Side-chain swaps in a nanobody directed at an archaeal lipoate–protein ligase

The binder covered a patch of helices and loops on its target, an archaeal lipoate–protein ligase. Lysine, arginine and glutamate side chains lay there alongside small and aliphatic residues. All structures and binding effects described here were computed, and none was measured.

Target sequence: MHTQAMEKVEGGKLLVIKVDFGDKIEKVDITGDFFAHPEESIKEIEKRLAGIKKDFDEKEIAEELQKVIAEKGYQLIGLDAAAIARVLKKAVDQK

Starting nanobody (VHH) sequence: EVQLVESGGGVVQPGGSLRLSCVASRIDYEIYLMAWYRQTPGNQRDWLATISFLGYTDYADSVKGRFTVSRDNAKNTVYLQMNSLRPEDTALYYCRDHIEEYWGQGTLVTVSS

Backbone model:
């Protein structure tokens, strides 16, 4: 399935997540009005989400992403682990 | 430019165990969604197991309960623990990077009495 979800985050900035999934997430595409440093950090986050179950626990994924962001020292403005997990859950829950 | 390198294959008796390992040839290449496959002569590669970066796993029915995929992200390594081996498990075993679609060269597992 190919779905997407979006949410206006802090300051009216847009976050869009597109997802390809079956029983598991196959591909995630995160775009929007945010700053991410280093420039590859978003692609690295996307790759870490591949292969998780579509019925993932939102809080668990948010916590795991926060650990990765802290460990790697990613600098994200207008985007955080909670927003990624929340919008990804919206995307996989759509019909 | 990136090679996946499998190791740990060998000859083992039925009922025995082996542990396979998979690493990337480049120290700066981080592995993400990884899978194990096997192949017998004249046949397609059969999917066995997949493991996500976060540790989510899935298994083919033919190996469920006998094979366990795991990973050590600090060592950038994926493992396949194979227990209760049978002669039909004799094959060339490959790891695969499902993000960039790289394959390894394979490691041979022979199960014979």
């Amino acid at each position: 399935m190919h779905t997407q979800a979006m949410e206006k985050v802090e300051g009216g900035k847009l976050l869009v997540i597109k997802v390809d999934f079956g029983d598991k997430i196959e591909k995630v595409d995160i775009t929007g009005d945010f700053f991410a440093h280093p420039e590859e950090s978003i692609k690295e986050i996307e790759k870490r989400l591949a292969g998780i179950k579509k019925d993932f626990d939102e809080k668990e994924i948010a916590e795991e992403l926060q650990k990765v962001i802290a460990e790697k020292g990613y600098q994200l403005i207008g985007l955080d682990a909670a927003a990624i997990a929340r919008v990804l859950k919206k995307a996989v829950d759509q019909k | 430019e990136v090679q996946l390198v499998e190791s740990g294959g060998g000859v083992v008796q039925p009922g025995g165990s082996l542990r396979l390992s998979c690493v990337a040839s480049r120290i700066d290449y981080e592995i993400y969604l990884m899978a194990w496959y096997r192949q017998t002569p004249g046949n397609q590669r059969d999917w066995l197991a997949t493991i996500s970066f976060l540790g989510y796993t899935d298994y083919a029915d033919s190996v469920k309960g006998r094979f366990t995929v795991s990973r050590d992200n600090a060592k950038n390594t994926v493992y396949l623990q194979m227990n209760s081996l049978r002669p039909e498990d004799t094959a060339l075993y490959y790891c695969r990077d499902h993000i960039e679609e790289y394959w390894g060269q394979g490691t041979l597992v022979t199960v014979s009495s």

Residues were numbered sequentially along each chain, without an antibody scheme. In the starting model, binder E30 of CDR1 formed salt bridges with target R48 and K72, while binder Y32 lay against target K47 and R48, and binder L33 against target A50 and G51. In CDR2, binder S52, F53, L54 and D58 met target G51, R48, E64 and K24, respectively. Binder Y56 rested on target I52, K53 and I61 and hydrogen-bonded to target E60. From CDR3, binder I99 touched target K47 and binder E100 formed a salt bridge with it. Each variant carried one swap in the working design, meaning the best binder up to that point.

1. For binding to the target, F53->Y was predicted to be beneficial. Both rings at this CDR2 position lay against target R48, so the contacts did not explain the gain. The added hydroxyl may have suited the polar surroundings of the arginine. Y53 entered the working design.

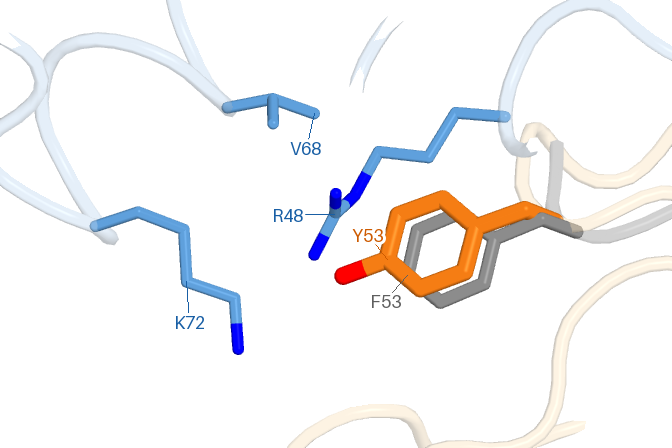
Binder F53->Y beside target R48, V68 and K72, with the old side chain in gray, the new one in orange and target residues in blue. In every panel, a dashed line is a polar contact in that particular model; only those that persist from model to model count as bonds in the text.

2. With L33->F, the binder was expected to bind less strongly. Phenylalanine in CDR1 covered the same target loop residues as leucine, A50 and G51. The larger, stiffer ring found no new partner and perhaps fitted less well so near the target backbone. L33 was kept.

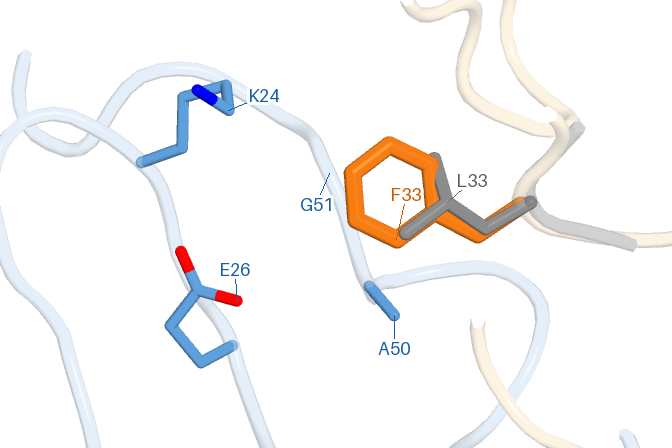
Binder L33->F with target K24, E26, A50 and G51.

3. Relative to the working design, Y53->L was predicted to bind far worse. Tyrosine had rested on target R48, but the leucine variant could not be placed reliably, leaving its contacts unknown. A flat ring can stack against arginine in a way that a branched aliphatic group cannot, which may have mattered here. Y53 stayed.

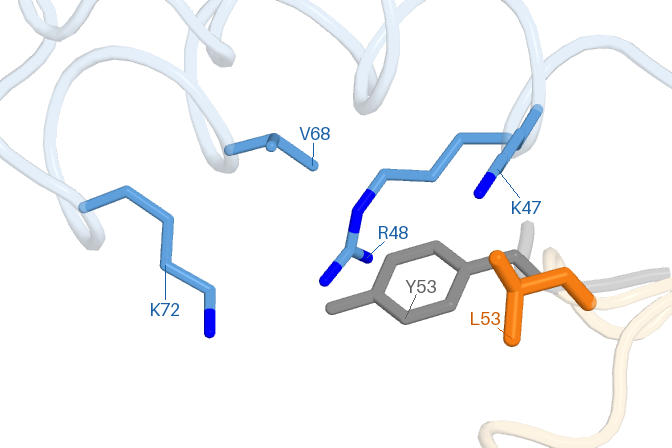
Binder Y53->L with target K47, R48, V68 and K72.

4. The swap H98->R was computed to benefit binding. Neither histidine nor arginine at this CDR3 position held a lasting contact with the target, so the interface offered no direct explanation. An effect on loop shape or overall charge was possible but unproven. R98 was carried forward alongside Y53.

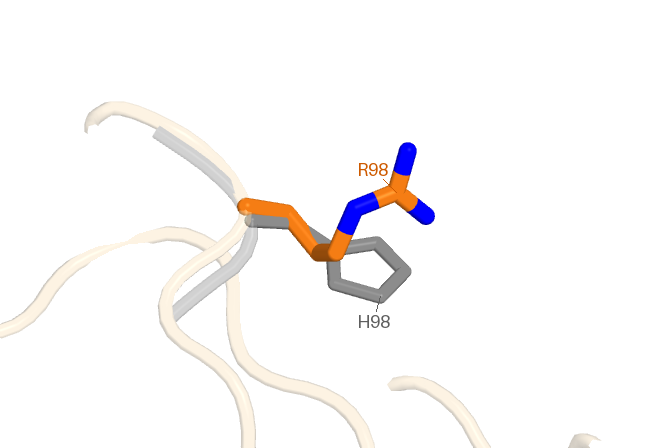
Binder H98->R, with no target residue near enough to be drawn.

5. Carrying Y56->D, the binder was predicted to bind about as strongly as before. The CDR2 tyrosine had touched target I52, K53 and I61, whereas aspartate reached only I52. Binder L54 also gained a contact with target I52, which might have offset the loss of the ring. The working design retained Y56.

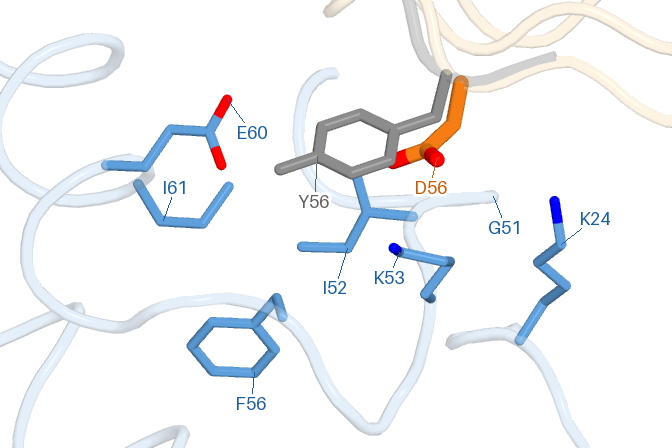
Binder Y56->D among target residues including I52, K53, E60 and I61.

6. Compared with the working design, the reversion Y53->F was modelled as binding worse. Contact with target R48 again survived the exchange of rings. The result agreed with the first variant and indicated that the preference for the hydroxyl persisted with binder R98 present. Y53 was kept.

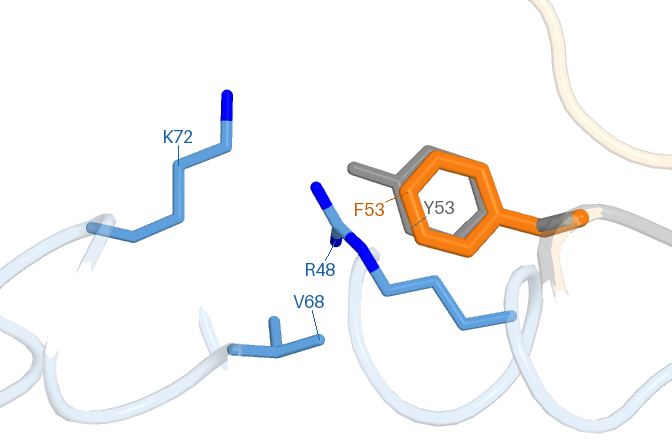
Binder Y53->F with target R48, V68 and K72.

7. For predicted binding, L54->T was strongly detrimental. Leucine in CDR2 had leaned on target E64, while threonine only grazed target R48, I52 and E64. Binder Y56 gained a hydrogen bond to target E60 but lost its contact with target I61. The shorter, more polar side chain probably left this part of the surface poorly filled, and the swap was discarded.

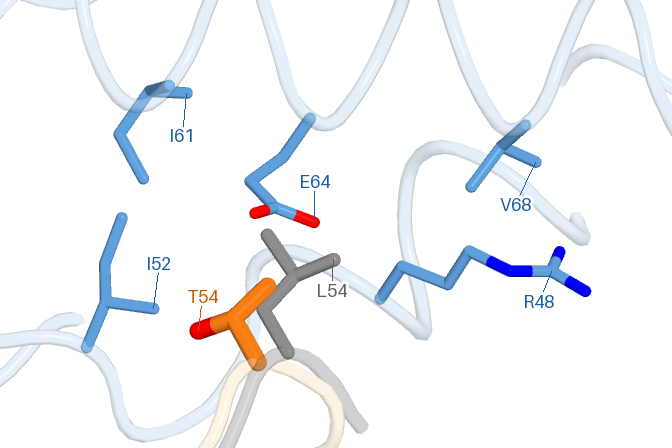
Binder L54->T with target R48, I52, I61, E64 and V68.

8. After E30->W, the binder was expected to bind much less strongly. The CDR1 glutamate had formed salt bridges with target R48 and K72, although it also sat near the like charge of target E44. Tryptophan made no stable contact. Losing the charge pairing apparently cost far more than any relief from repulsion could repay, and E30 stayed.

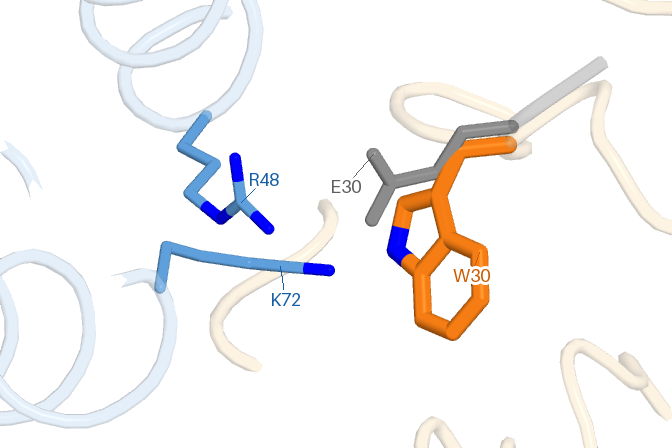
Binder E30->W with target R48 and K72.

9. Relative to the working design, L54->F was predicted to bind better. Where leucine had met only target E64, phenylalanine lay against target R48, E64, L65 and V68. The ring seemed to reach a nonpolar patch formed by the target's helical leucine and valine, bordered by the carbon stems of the charged residues. F54 joined Y53 and R98 in the working design.

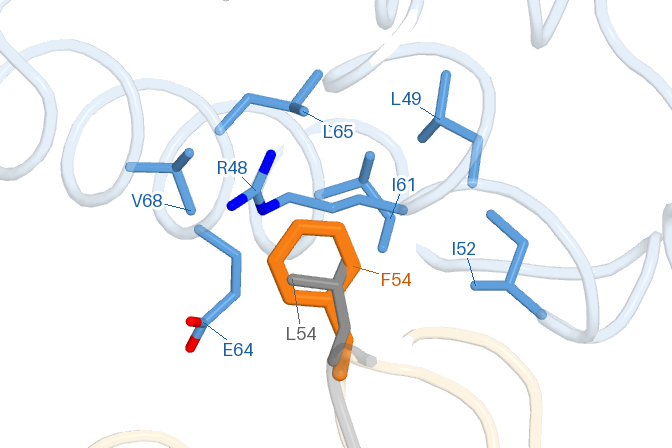
Binder L54->F among target residues including R48, E64, L65 and V68.

10. The swap S52->L was computed to be highly detrimental to binding. The small CDR2 serine had sat against target G51, and the leucine variant gave no trustworthy bound arrangement. Because glycine lets a partner approach the backbone closely, there was probably too little room for a bulkier residue. S52 was retained.

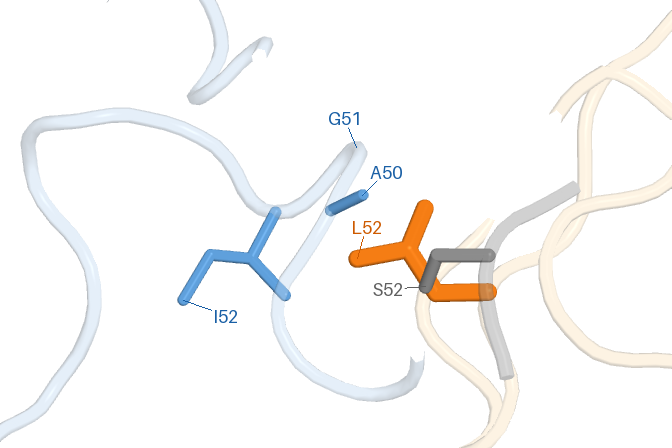
Binder S52->L with target A50, G51 and I52.

11. With Y32->F, the binder was expected to hold the target about as strongly as before. Both CDR1 rings lay against target K47 and R48, suggesting that the ring supplied the contact and the hydroxyl added little at this position. Y32 remained in the working design.

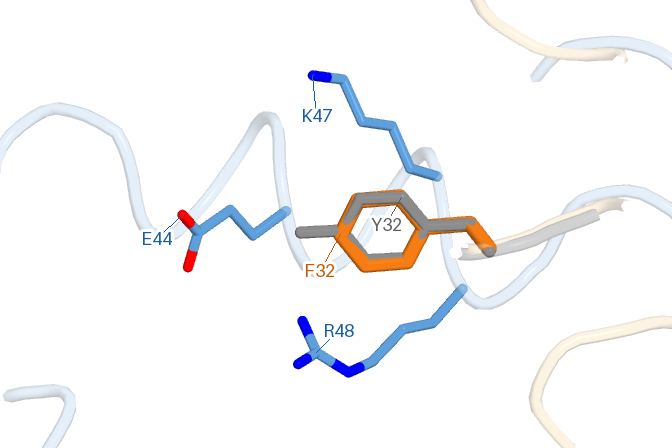
Binder Y32->F with target E44, K47 and R48.

12. Against the working design, F54->Y was predicted to bind far worse. Tyrosine kept the contacts with target R48, E64 and V68 but lost the one with target L65. A hydroxyl is costly to bury without a hydrogen-bond partner, and it may have pushed the ring away from the nonpolar patch. F54 was kept.

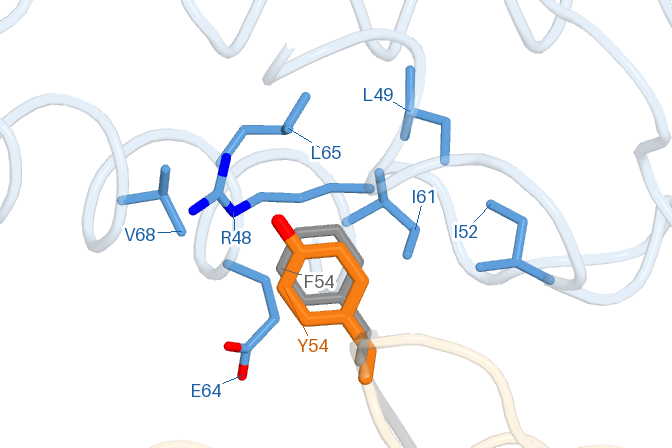
Binder F54->Y among target residues including R48, E64, L65 and V68.

13. For binding to the target, Y53->W was modelled as detrimental. Tryptophan preserved the contact with target R48 and added one with target V68, but binder Y56 lost its hold on target I61. The larger ring may have shifted CDR2, gaining surface at the expense of the fit nearby. Y53 stayed.

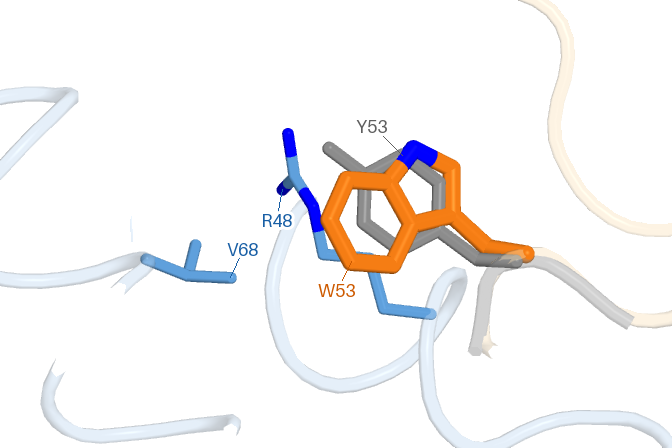
Binder Y53->W with target R48 and V68.

14. Carrying Y56->L, the binder was predicted to bind much less strongly. Leucine still touched target I52 but gave up target K53 and I61, while binder D58 gained a salt bridge with target K24. Aspartate had lost the same contacts without penalty in an earlier working design, so their loss alone did not explain the drop. The charge of aspartate, or the different neighbour at binder position 54, might have accounted for the contrast. Y56 was retained.

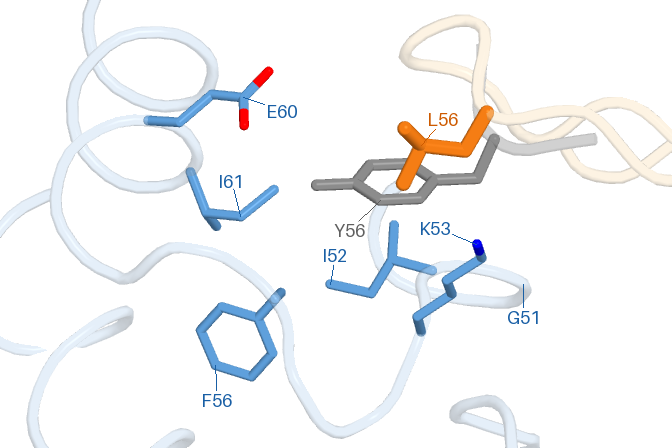
Binder Y56->L among target residues including I52, K53, E60 and I61.

15. Relative to the working design, Y32->W was expected to bind worse. Tryptophan kept target K47 and R48 and also reached target E44, and binder E100 regained a salt bridge with target K47. These added contacts did not account for the decline, although the bulkier ring may have been harder to accommodate. The swap was not adopted.

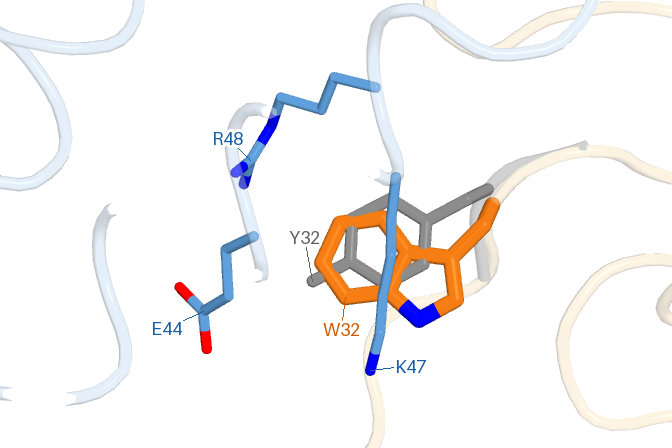
Binder Y32->W with target E44, K47 and R48.

16. The swap F54->E was predicted to be severely detrimental to binding. Phenylalanine had engaged target R48, E64, L65 and V68, whereas the placement of the glutamate variant was too uncertain to interpret. A carboxylate would plausibly have been ill suited to the nonpolar patch and repelled by target E64. F54 stayed.

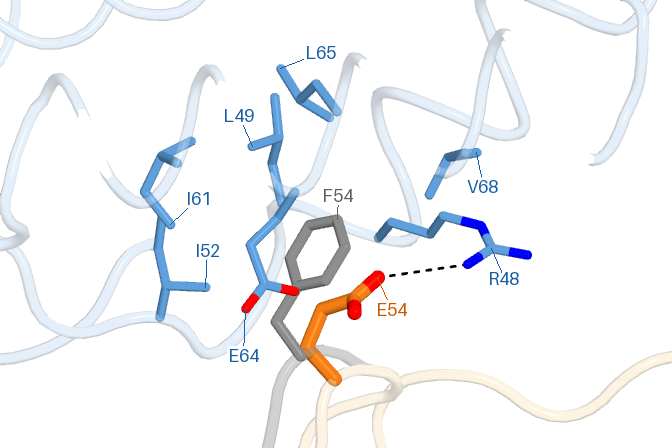
Binder F54->E among target residues including R48, E64, L65 and V68.

17. After E30->D, the binder was computed to bind about as strongly as before. Aspartate maintained the salt bridges with target R48 and K72 and no longer lay close to target E44, while binder E100 paired with target K47. These changes brought no clear advantage, suggesting that the negative charge mattered more than side-chain length. E30 was kept.

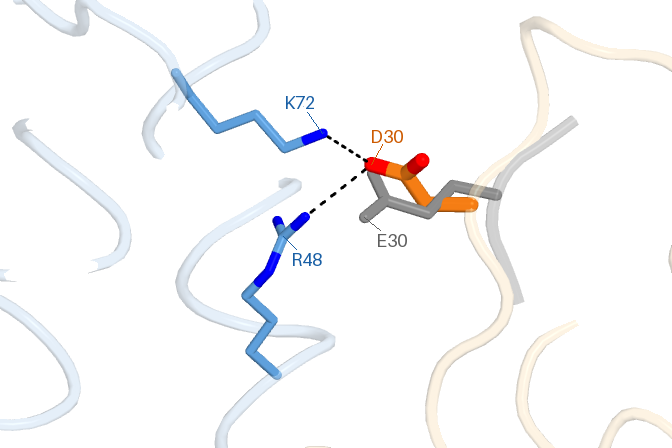
Binder E30->D with target R48 and K72.

18. Compared with the working design, Y56->F was predicted to bind about the same. Phenylalanine reproduced the contacts of tyrosine with target I52, K53 and I61, so the hydroxyl appeared dispensable. The working design was left unchanged.

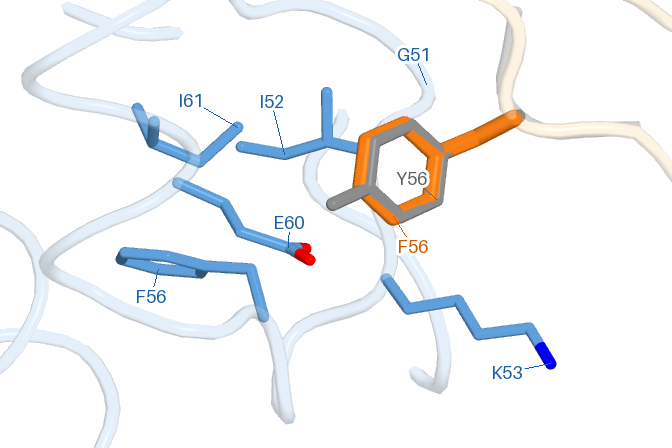
Binder Y56->F among target residues including I52, K53, E60 and I61.

The best design overall combined F53->Y, L54->F and H98->R. It was predicted to bind far better than the starting nanobody, and its interface was modelled with confidence.

Final sequence: EVQLVESGGGVVQPGGSLRLSCVASRIDYEIYLMAWYRQTPGNQRDWLATISYFGYTDYADSVKGRFTVSRDNAKNTVYLQMNSLRPEDTALYYCRDRIEEYWGQGTLVTVSS

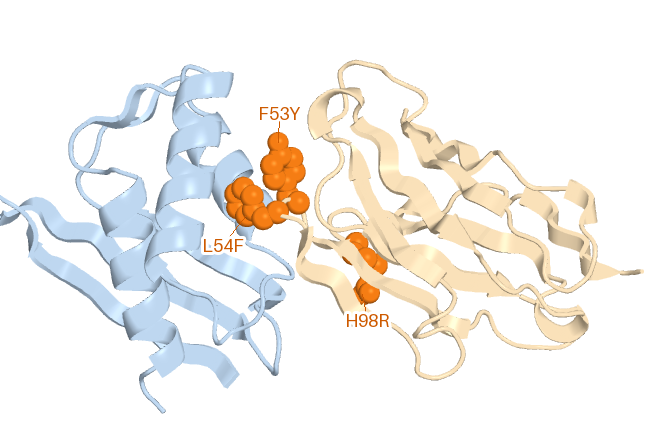
The whole final complex, with the target in pale blue, the binder in pale orange and the side chains changed by F53->Y, L54->F and H98->R as orange spheres.

Taken together, the predictions favored an interface carried by CDR1 and CDR2 and gathered around target R48. At binder position 54 they favored phenylalanine, a nonpolar ring able to reach target L65 and V68. Leucine did less well, and threonine, tyrosine and glutamate each brought a large predicted loss. At neighbouring position 53, tyrosine was preferred to phenylalanine and tryptophan, and greatly preferred to leucine. Binder position 30 called for an acid of either length to pair with target R48 and K72, and position 32 for tyrosine or phenylalanine against target K47 and R48.

Along the target loop, the predictions favored modest size, with serine at binder position 52 and leucine at 33, though only one alternative was tried at each. Binder position 56 accepted tyrosine or phenylalanine, and aspartate in an earlier design, but fared poorly with leucine. Arginine was preferred to histidine at binder position 98 despite making no persistent contact. The changes to avoid, by these predictions, were removing the acid at binder position 30, putting polar groups at 54, adding bulk opposite target G51, and replacing the rings at binder positions 32 and 53 with tryptophan, even where it touched more of the target.